An arginine on a strand of the sporulation protein SsgA meets the starting nanobody in several ways at once: through a backbone hydrogen bond, a salt bridge and contact with a tyrosine. Around it, the target presents a largely nonpolar surface of strands and short loops.

Target sequence: MAYHLDKSLDMELVLAPDEHVTVPASLRYGSDDPYAVTFAFHTGTEAPVTWTFARDLLADGVLRPTGDGDIRLWPSGAGHGMVLNLALSSPAGRARLAAPLRVVTDWLTHTYHLVPAGRETDDLDVEAELCRLLHGAG

Starting nanobody: QVQLQESGGGLVQPGGSLRLSCAASGFTIDDYVMSWVRQAPGEGREWVSSILSLLGLIYYADSVKGRFTIARDNVKNTLYLLMDSLKSDDTAVYYCARVDDYDGGISWGQGTQVTVSS

Folding the sequences together gives this model.
């Protein structure tokens, strides 16, 4: 049985100095693809633009600058104003966005409660599944 | 290496039209968020319009919506701003800008003057 953790949030897309626009987005994780996370960007009537990358890369990126090439992540700001910055690059182009760090970190913590680090290849460990269903740690 | 060169500005009557161009070198324009920003005498900067391929999005400031069109020609590696129904309030230096992703900054052109006057 596969479990999914999806979280909606608003992200800020950089357009110019001190000019941003809100892009609705979703954070997606499934126990059936336990090494990966997906950011989905909702741009109106089209299907969302998706960006899939390693969960461990996101875990590093919420703590310190990480990544290269296609995705770079780094935290910035202070206190309640902390954000996770994303610099995305692909053949389709590049963009820089920011997400509320607390929202991303809280969601990411729940993915690790569902499938703990180092246990991704286990047969979707029954203990992790039971912990999630009981709302154990938050 | 990265260069942005604006052109096409000038003096135009109210209600007139202009096409601004921004020739880019040292990078592929389609790969970046590209923006037009203007600055009137004695005023702060005002963002005008942006285009990006990654998310397939085009944005306009409310003050220019319906009158201005941002476009690009990937063969010529050139960004355009097509300005119609120009008003005296549109008088400004217009800058082409690339949103950089390595140092968190913006790469700017030198600007082109647009003057809307009778």
């Amino acid at each position: 049985m596969a479990y999914h953790l999806d979280k909606s949030l608003d992200m800020e897309l950089v357009l110019a100095p001190d000019e941003h626009v809100t892009v609705p987005a979703s954070l997606r994780y499934g126990s059936d693809d336990p090494y990966a996370v997906t950011f989905a960007f909702h741009t109106g009537t089209e299907a969302p633009v998706t960006w899939t990358f390693a969960r461990d890369l996101l875990a590093d990126g919420v703590l310190r600058p990480t990544g290269d090439g296609d995705i770079r992540l780094w935290p910035s700001g202070a206190g309640h104003g902390m954000v996770l910055n994303l610099a995305l690059s692909s053949p389709a182009g590049r963009a820089r966005l920011a997400a509320p760090l607390r929202v991303v970190t809280d969601w990411l913590t729940h993915t690790y409660h569902l499938v703990p680090a180092g246990r991704e290849t286990d047969d979707l460990d029954v203990e992790a599944e039971l912990c999630r269903l009981l709302h154990g740690a938050g | 290496q990265v260069q942005l060169q604006e052109s096409g500005g000038g003096l135009v009557q109210p209600g007139g039209s202009l096409r601004l161009s921004c020739a880019a070198s040292g990078f592929t324009i389609d790969d970046y968020v590209m923006s037009w920003v203007r600055q009137a005498p004695g005023e702060g900067r005002e963002w005008v319009s942006s285009i990006l391929s990654l998310l397939g999005l085009i944005y306009y400031a409310d003050s220019v919506k319906g009158r201005f069109t941002i476009a690009r020609d990937n063969v010529k590696n050139t960004l355009y701003l097509l300005m119609d129904s120009l008003k005296s309030d549109d008088t400004a230096v217009y800058y082409c800008a690339r949103v950089d992703d390595y140092d968190g900054g913006i790469s700017w052109g030198q600007g082109t003057q647009v003057t809307v006057s009778s």

Residues are numbered sequentially along each chain, not by an antibody scheme. The arginine is target Arg94, and its binder partners are Asp31 and Tyr32 in CDR1 and Asp101 in CDR3. Each mutant below carries one swap made on the template, meaning the best design so far. All structures and outcomes are computed predictions, untested by experiment.

## Mutant 1: G105F

The predicted interaction made by the G105F mutant loses strength against the template. Binder Gly105, in CDR3, only grazes target Arg96, and with phenylalanine there the nanobody cannot be placed reliably. The loop may need the flexibility of glycine or lack room for a ring, though so faint a contact cannot settle the cause. Glycine stays.

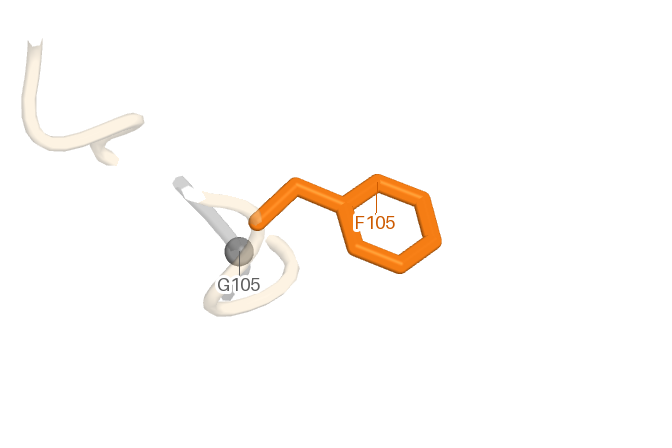
The G105F swap, with the old residue in gray and the new in orange; target residues, blue in other close-ups, are too distant to be drawn. Each close-up shows one of several predicted models, with close polar atoms joined by dashes; some don't hold up in repeat predictions, and the text doesn't count them.

## Mutant 2: L52I

After L52I, the binder is predicted to hold on to the target more tightly than the template does. Leu52 in CDR2 rests against target Leu13, whereas isoleucine reaches both Leu13 and Leu15. Binder Leu55 also picks up target Leu13 and Thr43, while binder Val33 lets go of Leu15. Moving the branch of the side chain nearer the backbone seems to improve the nonpolar fit without adding bulk. L52I enters the template.

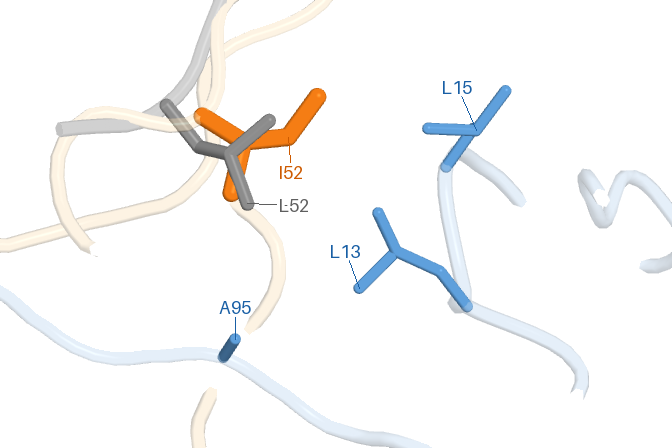
The L52I swap beside target Leu13, Leu15 and Ala95.

## Mutant 3: V33E

The V33E mutant is expected to bind far less tightly than the template. Val33 in CDR1 lies against target Ala95, and its replacement leaves no dependable model of the complex. Burying a carboxylate means stripping away its water, and an alanine methyl group offers nothing in return, which probably accounts for the loss. Valine is retained.

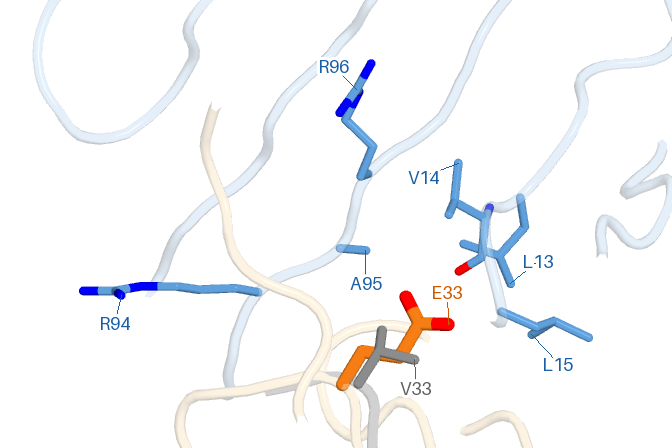
The V33E swap among target Leu13 to Leu15 and Arg94 to Arg96.

## Mutant 4: S50E

Of the template and the S50E mutant, the better predicted binder is the template, by a wide margin. Ser50 in CDR2 fits against target Leu15, but with glutamate no convincing binding arrangement emerges. A longer, charged side chain is probably hard to accommodate next to that leucine, and the swap is dropped.

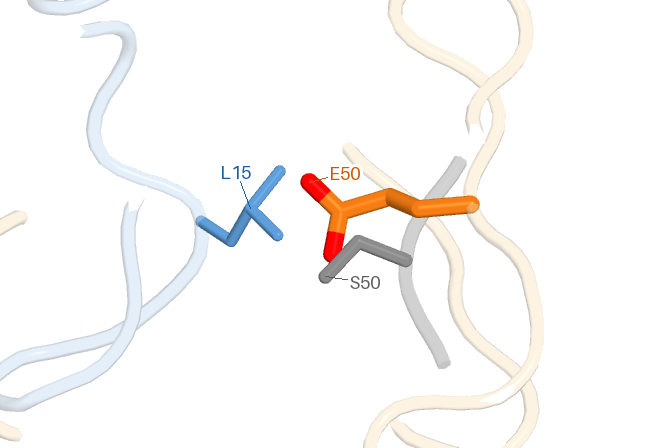
The S50E swap next to target Leu15.

## Mutant 5: Y59H

The modelled interaction made by the Y59H mutant roughly keeps the strength of the template. Tyr59 in CDR2 spans target Leu15 and Val21, and the smaller histidine touches only Val21. Meanwhile, binder Val33 regains target Leu15 and binder Leu55 reaches target Val23, which may offset the loss. With no clear gain, tyrosine stays.

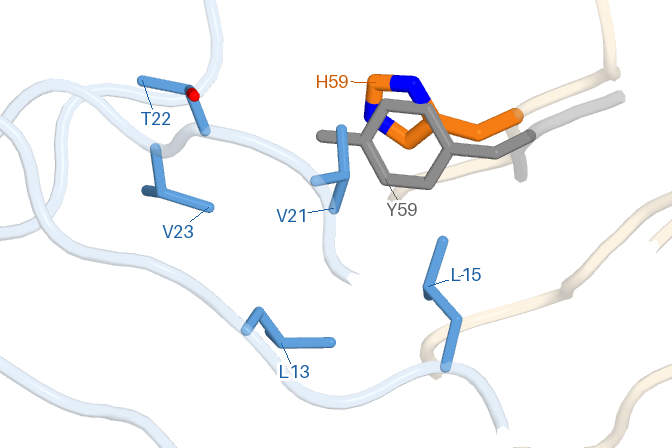
The Y59H swap with target Leu13, Leu15, Val21 and Val23.

## Mutant 6: L54Y

After L54Y, the binder is predicted to hold the target about as tightly as the template does. Leu54 in CDR2 nestles among target Trp51, Leu88 and the stretch from Ala92 to Ala95. Tyrosine keeps much of this packing, Trp51 included, but gives up Leu88 and forms hydrogen bonds to the backbone of target Arg94 and Ala95.

Elsewhere, CDR3 gains contact with target Arg96, while binder Ile52 and Leu55 lose some packing. The exchanges appear to balance, and the template keeps leucine.

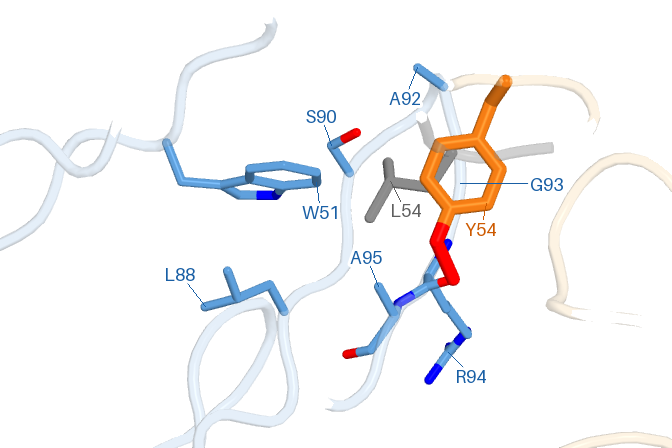
The L54Y swap among target Trp51, Leu88 and Ala92 to Ala95.

## Mutant 7: S50L

The S50L mutant is expected to bind less tightly than the template. Leucine touches target Leu15 as serine does, but the nanobody shifts on the target. CDR2 makes new contacts with target Trp51, Leu97 and Val23, while binder Ser35 loses its hydrogen bond to the Leu15 backbone, and binder Val33 and Ile52 lose packing. Since both glutamate and leucine fare poorly, position 50 probably has room only for a small residue. Serine remains.

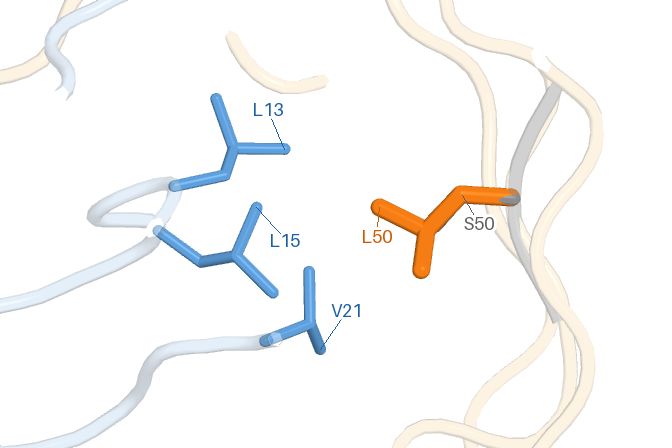
The S50L swap near target Leu13, Leu15 and Val21, with the old binder superimposed on the new pose.

## Mutant 8: D103G

Between the template and the D103G mutant, neither is clearly the better predicted binder. Asp103 in CDR3 just brushes target Trp74, and glycine makes no lasting contact. The side chain seems to contribute little in this template, which is left unchanged.

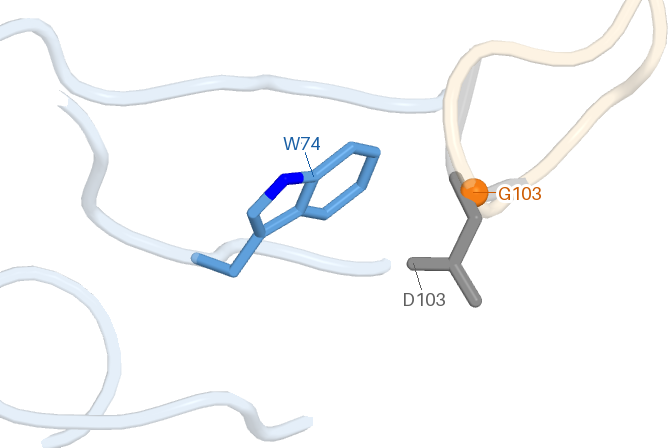
The D103G swap near target Trp74.

## Mutant 9: L57Y

The computed interaction made by the L57Y mutant loses a great deal of strength against the template. Leu57 in CDR2 leans on Thr43 in a target loop, and with tyrosine the placement of the binder becomes uncertain. The long, rigid ring may not fit where a branched aliphatic group does. Leucine is kept.

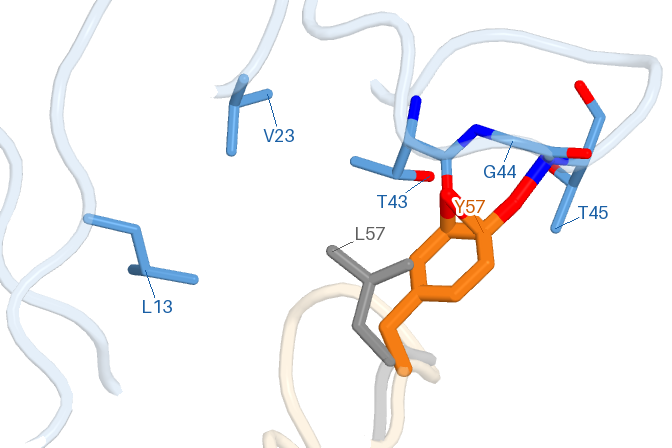
The L57Y swap with target Leu13, Val23 and Thr43 to Thr45.

## Mutant 10: L54Q

After L54Q, the binder is predicted to hold the target far more loosely than the template does. Binder Leu54 fills the hollow lined by target Trp51 and Leu88, whereas glutamine yields no well-defined complex. The two side chains are similar in volume, so the likely problem is a polar amide in nonpolar surroundings. The swap is discarded.

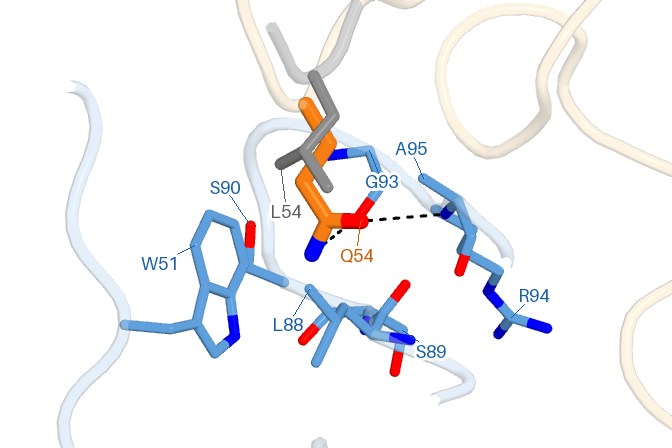
The L54Q swap among target Trp51, Leu88 and Gly93 to Ala95.

## Mutant 11: G104Q

The G104Q mutant is expected to bind about as well as the template. Glycine and glutamine at this CDR3 position both merely skim target Arg96. Binder Asp100 gains a backbone hydrogen bond to that arginine, without evident benefit. The position seems to have space for a side chain but little for it to grip, and glycine stays.

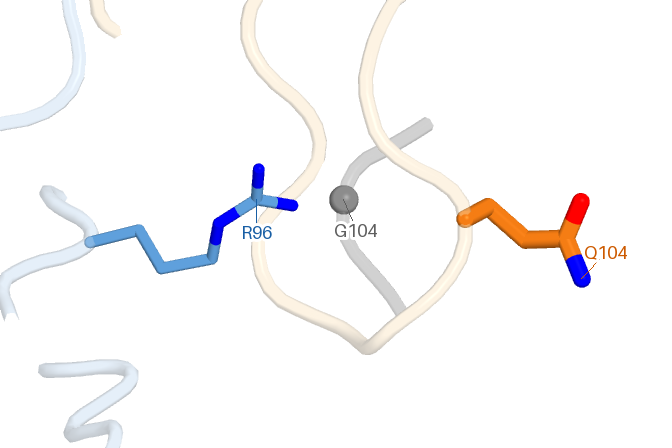
The G104Q swap beside target Arg96.

## Mutant 12: S35Y

Of the template and the S35Y mutant, the better predicted binder is the mutant. Ser35 in CDR1 forms a hydrogen bond to the backbone of target Leu15, while tyrosine instead lies against target Ala16 and Pro17. Binder Ser50 now bonds to the Leu15 backbone, so that it still has a polar partner.

Aromatic rings often pair well with proline, and this new packing plausibly outweighs the contacts lost by binder Val33, Ile52 and Val99. S35Y joins L52I in the template.

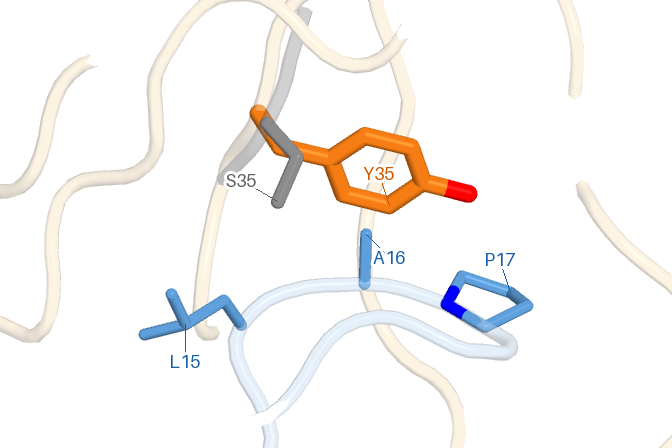
The S35Y swap with target Leu15, Ala16 and Pro17.

## Mutant 13: D100Y

The predicted interaction made by the D100Y mutant is weaker than that of the new template. Aspartate and tyrosine at this CDR3 position each make only glancing contact with target Arg96, so the contacts do not explain the result. Removing a negative charge near an arginine is one possible cause. Aspartate is retained.

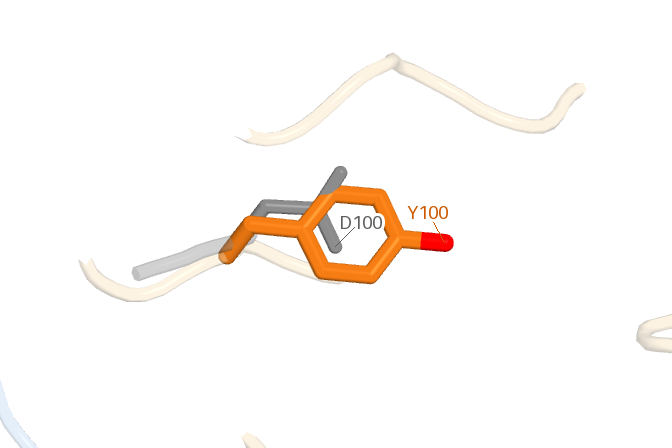
The D100Y swap, with no target residue near enough to be drawn.

## Mutant 14: D31E

After D31E, the modelled binder holds the target about as tightly as the template does. Asp31 in CDR1 makes a backbone-to-backbone hydrogen bond with target Arg94, and glutamate preserves it. A main-chain contact is presumably indifferent to an extra methylene in the side chain. The template keeps aspartate.

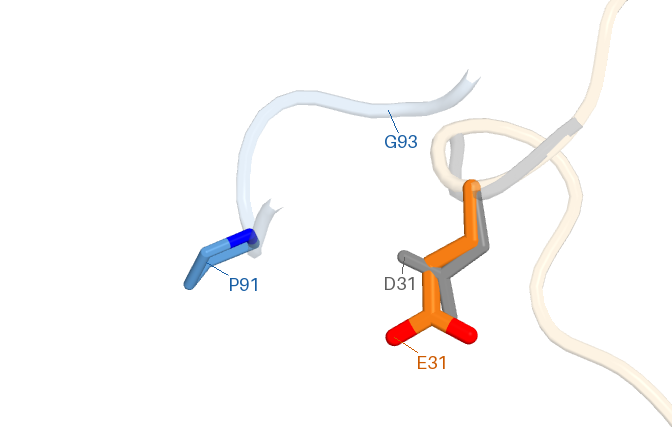
The D31E swap near target Pro91 and Gly93.

## Mutant 15: L54T

The L54T mutant is expected to bind far less tightly than the template. Threonine stays against target Gly93 to Ala95 and hydrogen-bonds to the backbone there, but it loses the packing that leucine makes with target Trp51, Leu88 and Ala92. Binder Leu55 also loses target Ala95, and new CDR3 contacts do not make up the difference.

With tyrosine tolerated and both glutamine and threonine strongly disfavored, position 54 appears to need a large nonpolar surface that reaches Trp51. Leucine stays.

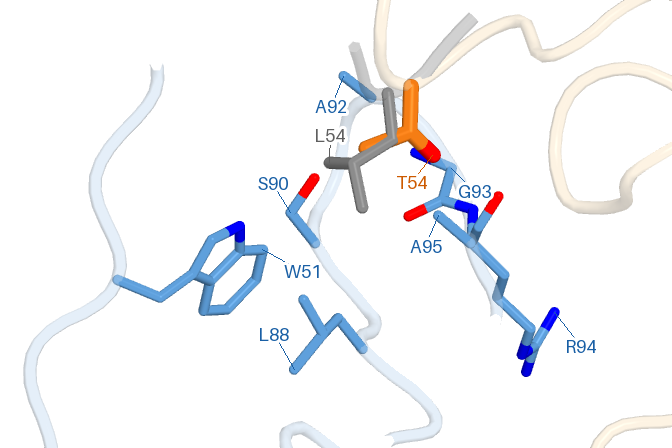
The L54T swap among target Trp51, Leu88 and Ala92 to Ala95.

## Mutant 16: L55F

Between the template and the L55F mutant, the better predicted binder is the mutant. In the template, Leu55 in CDR2 touches target Leu13, Val49 and Ala95. Phenylalanine keeps these and adds target Phe41, Thr43 and Leu97. The broader ring probably fills this mostly hydrophobic patch more completely, with Phe41 as an aromatic partner. L55F is carried forward.

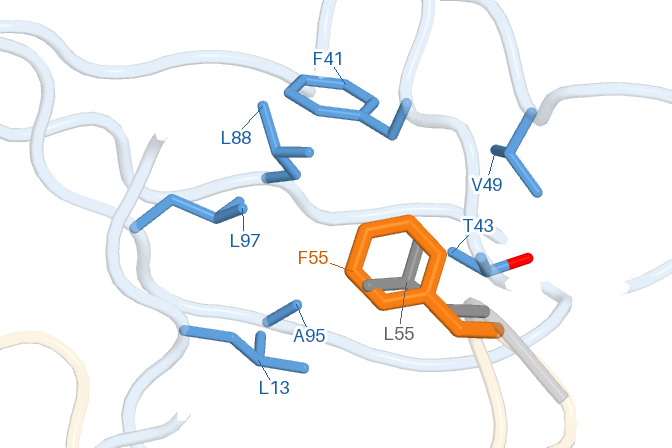
The L55F swap surrounded by target Leu13, Phe41, Thr43, Val49, Leu88, Ala95 and Leu97.

## What the target favors

The best design is L52I/S35Y/L55F. It is predicted to bind far better than the starting nanobody, and its interface is modelled with confidence.

Final nanobody: QVQLQESGGGLVQPGGSLRLSCAASGFTIDDYVMYWVRQAPGEGREWVSSIISLFGLIYYADSVKGRFTIARDNVKNTLYLLMDSLKSDDTAVYYCARVDDYDGGISWGQGTQVTVSS

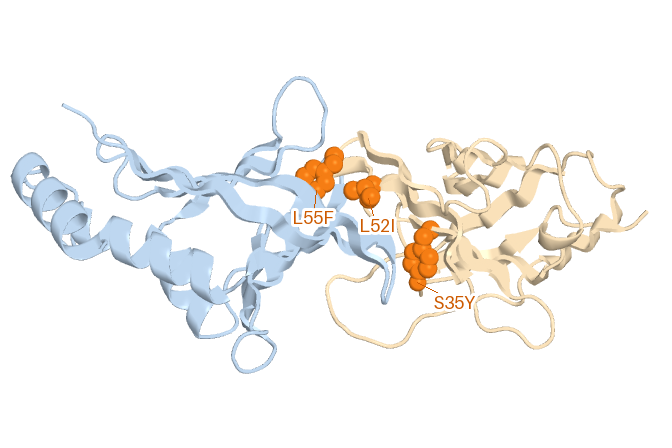
The final complex, with the target in pale blue, the binder in pale orange and the side chains changed by L52I/S35Y/L55F as orange spheres.

The predictions favor a nonpolar core built on CDR2. Binder position 54 suits a large hydrophobic side chain against target Trp51, and position 55 suits an aromatic ring among target Leu13, Phe41, Val49 and Leu97. Isoleucine is preferred to leucine at 52, although it is not among the direct contacts of the final complex. In CDR1, tyrosine at 35 covers target Ala16 and Pro17, while the small Ser50 of CDR2 bonds to the backbone of target Leu15.

Polar contacts with the target's arginines complete the final interface. Binder Asp31, Tyr32 and Asp101 engage Arg94, binder Tyr102 meets Arg72, and binder Asp103 forms a salt bridge with Arg96. Their individual worth is less clear, since most are never swapped and the swaps at 31 and 103 make little difference when tried.

The predictions argue against glutamate at binder positions 33 and 50, added bulk at 50, glutamine or threonine at 54, and the aromatic rings tried at 57, 100 and 105. They favor a larger side chain where a nonpolar surface has room to receive it, and do not favor trading core packing for extra hydrogen bonds.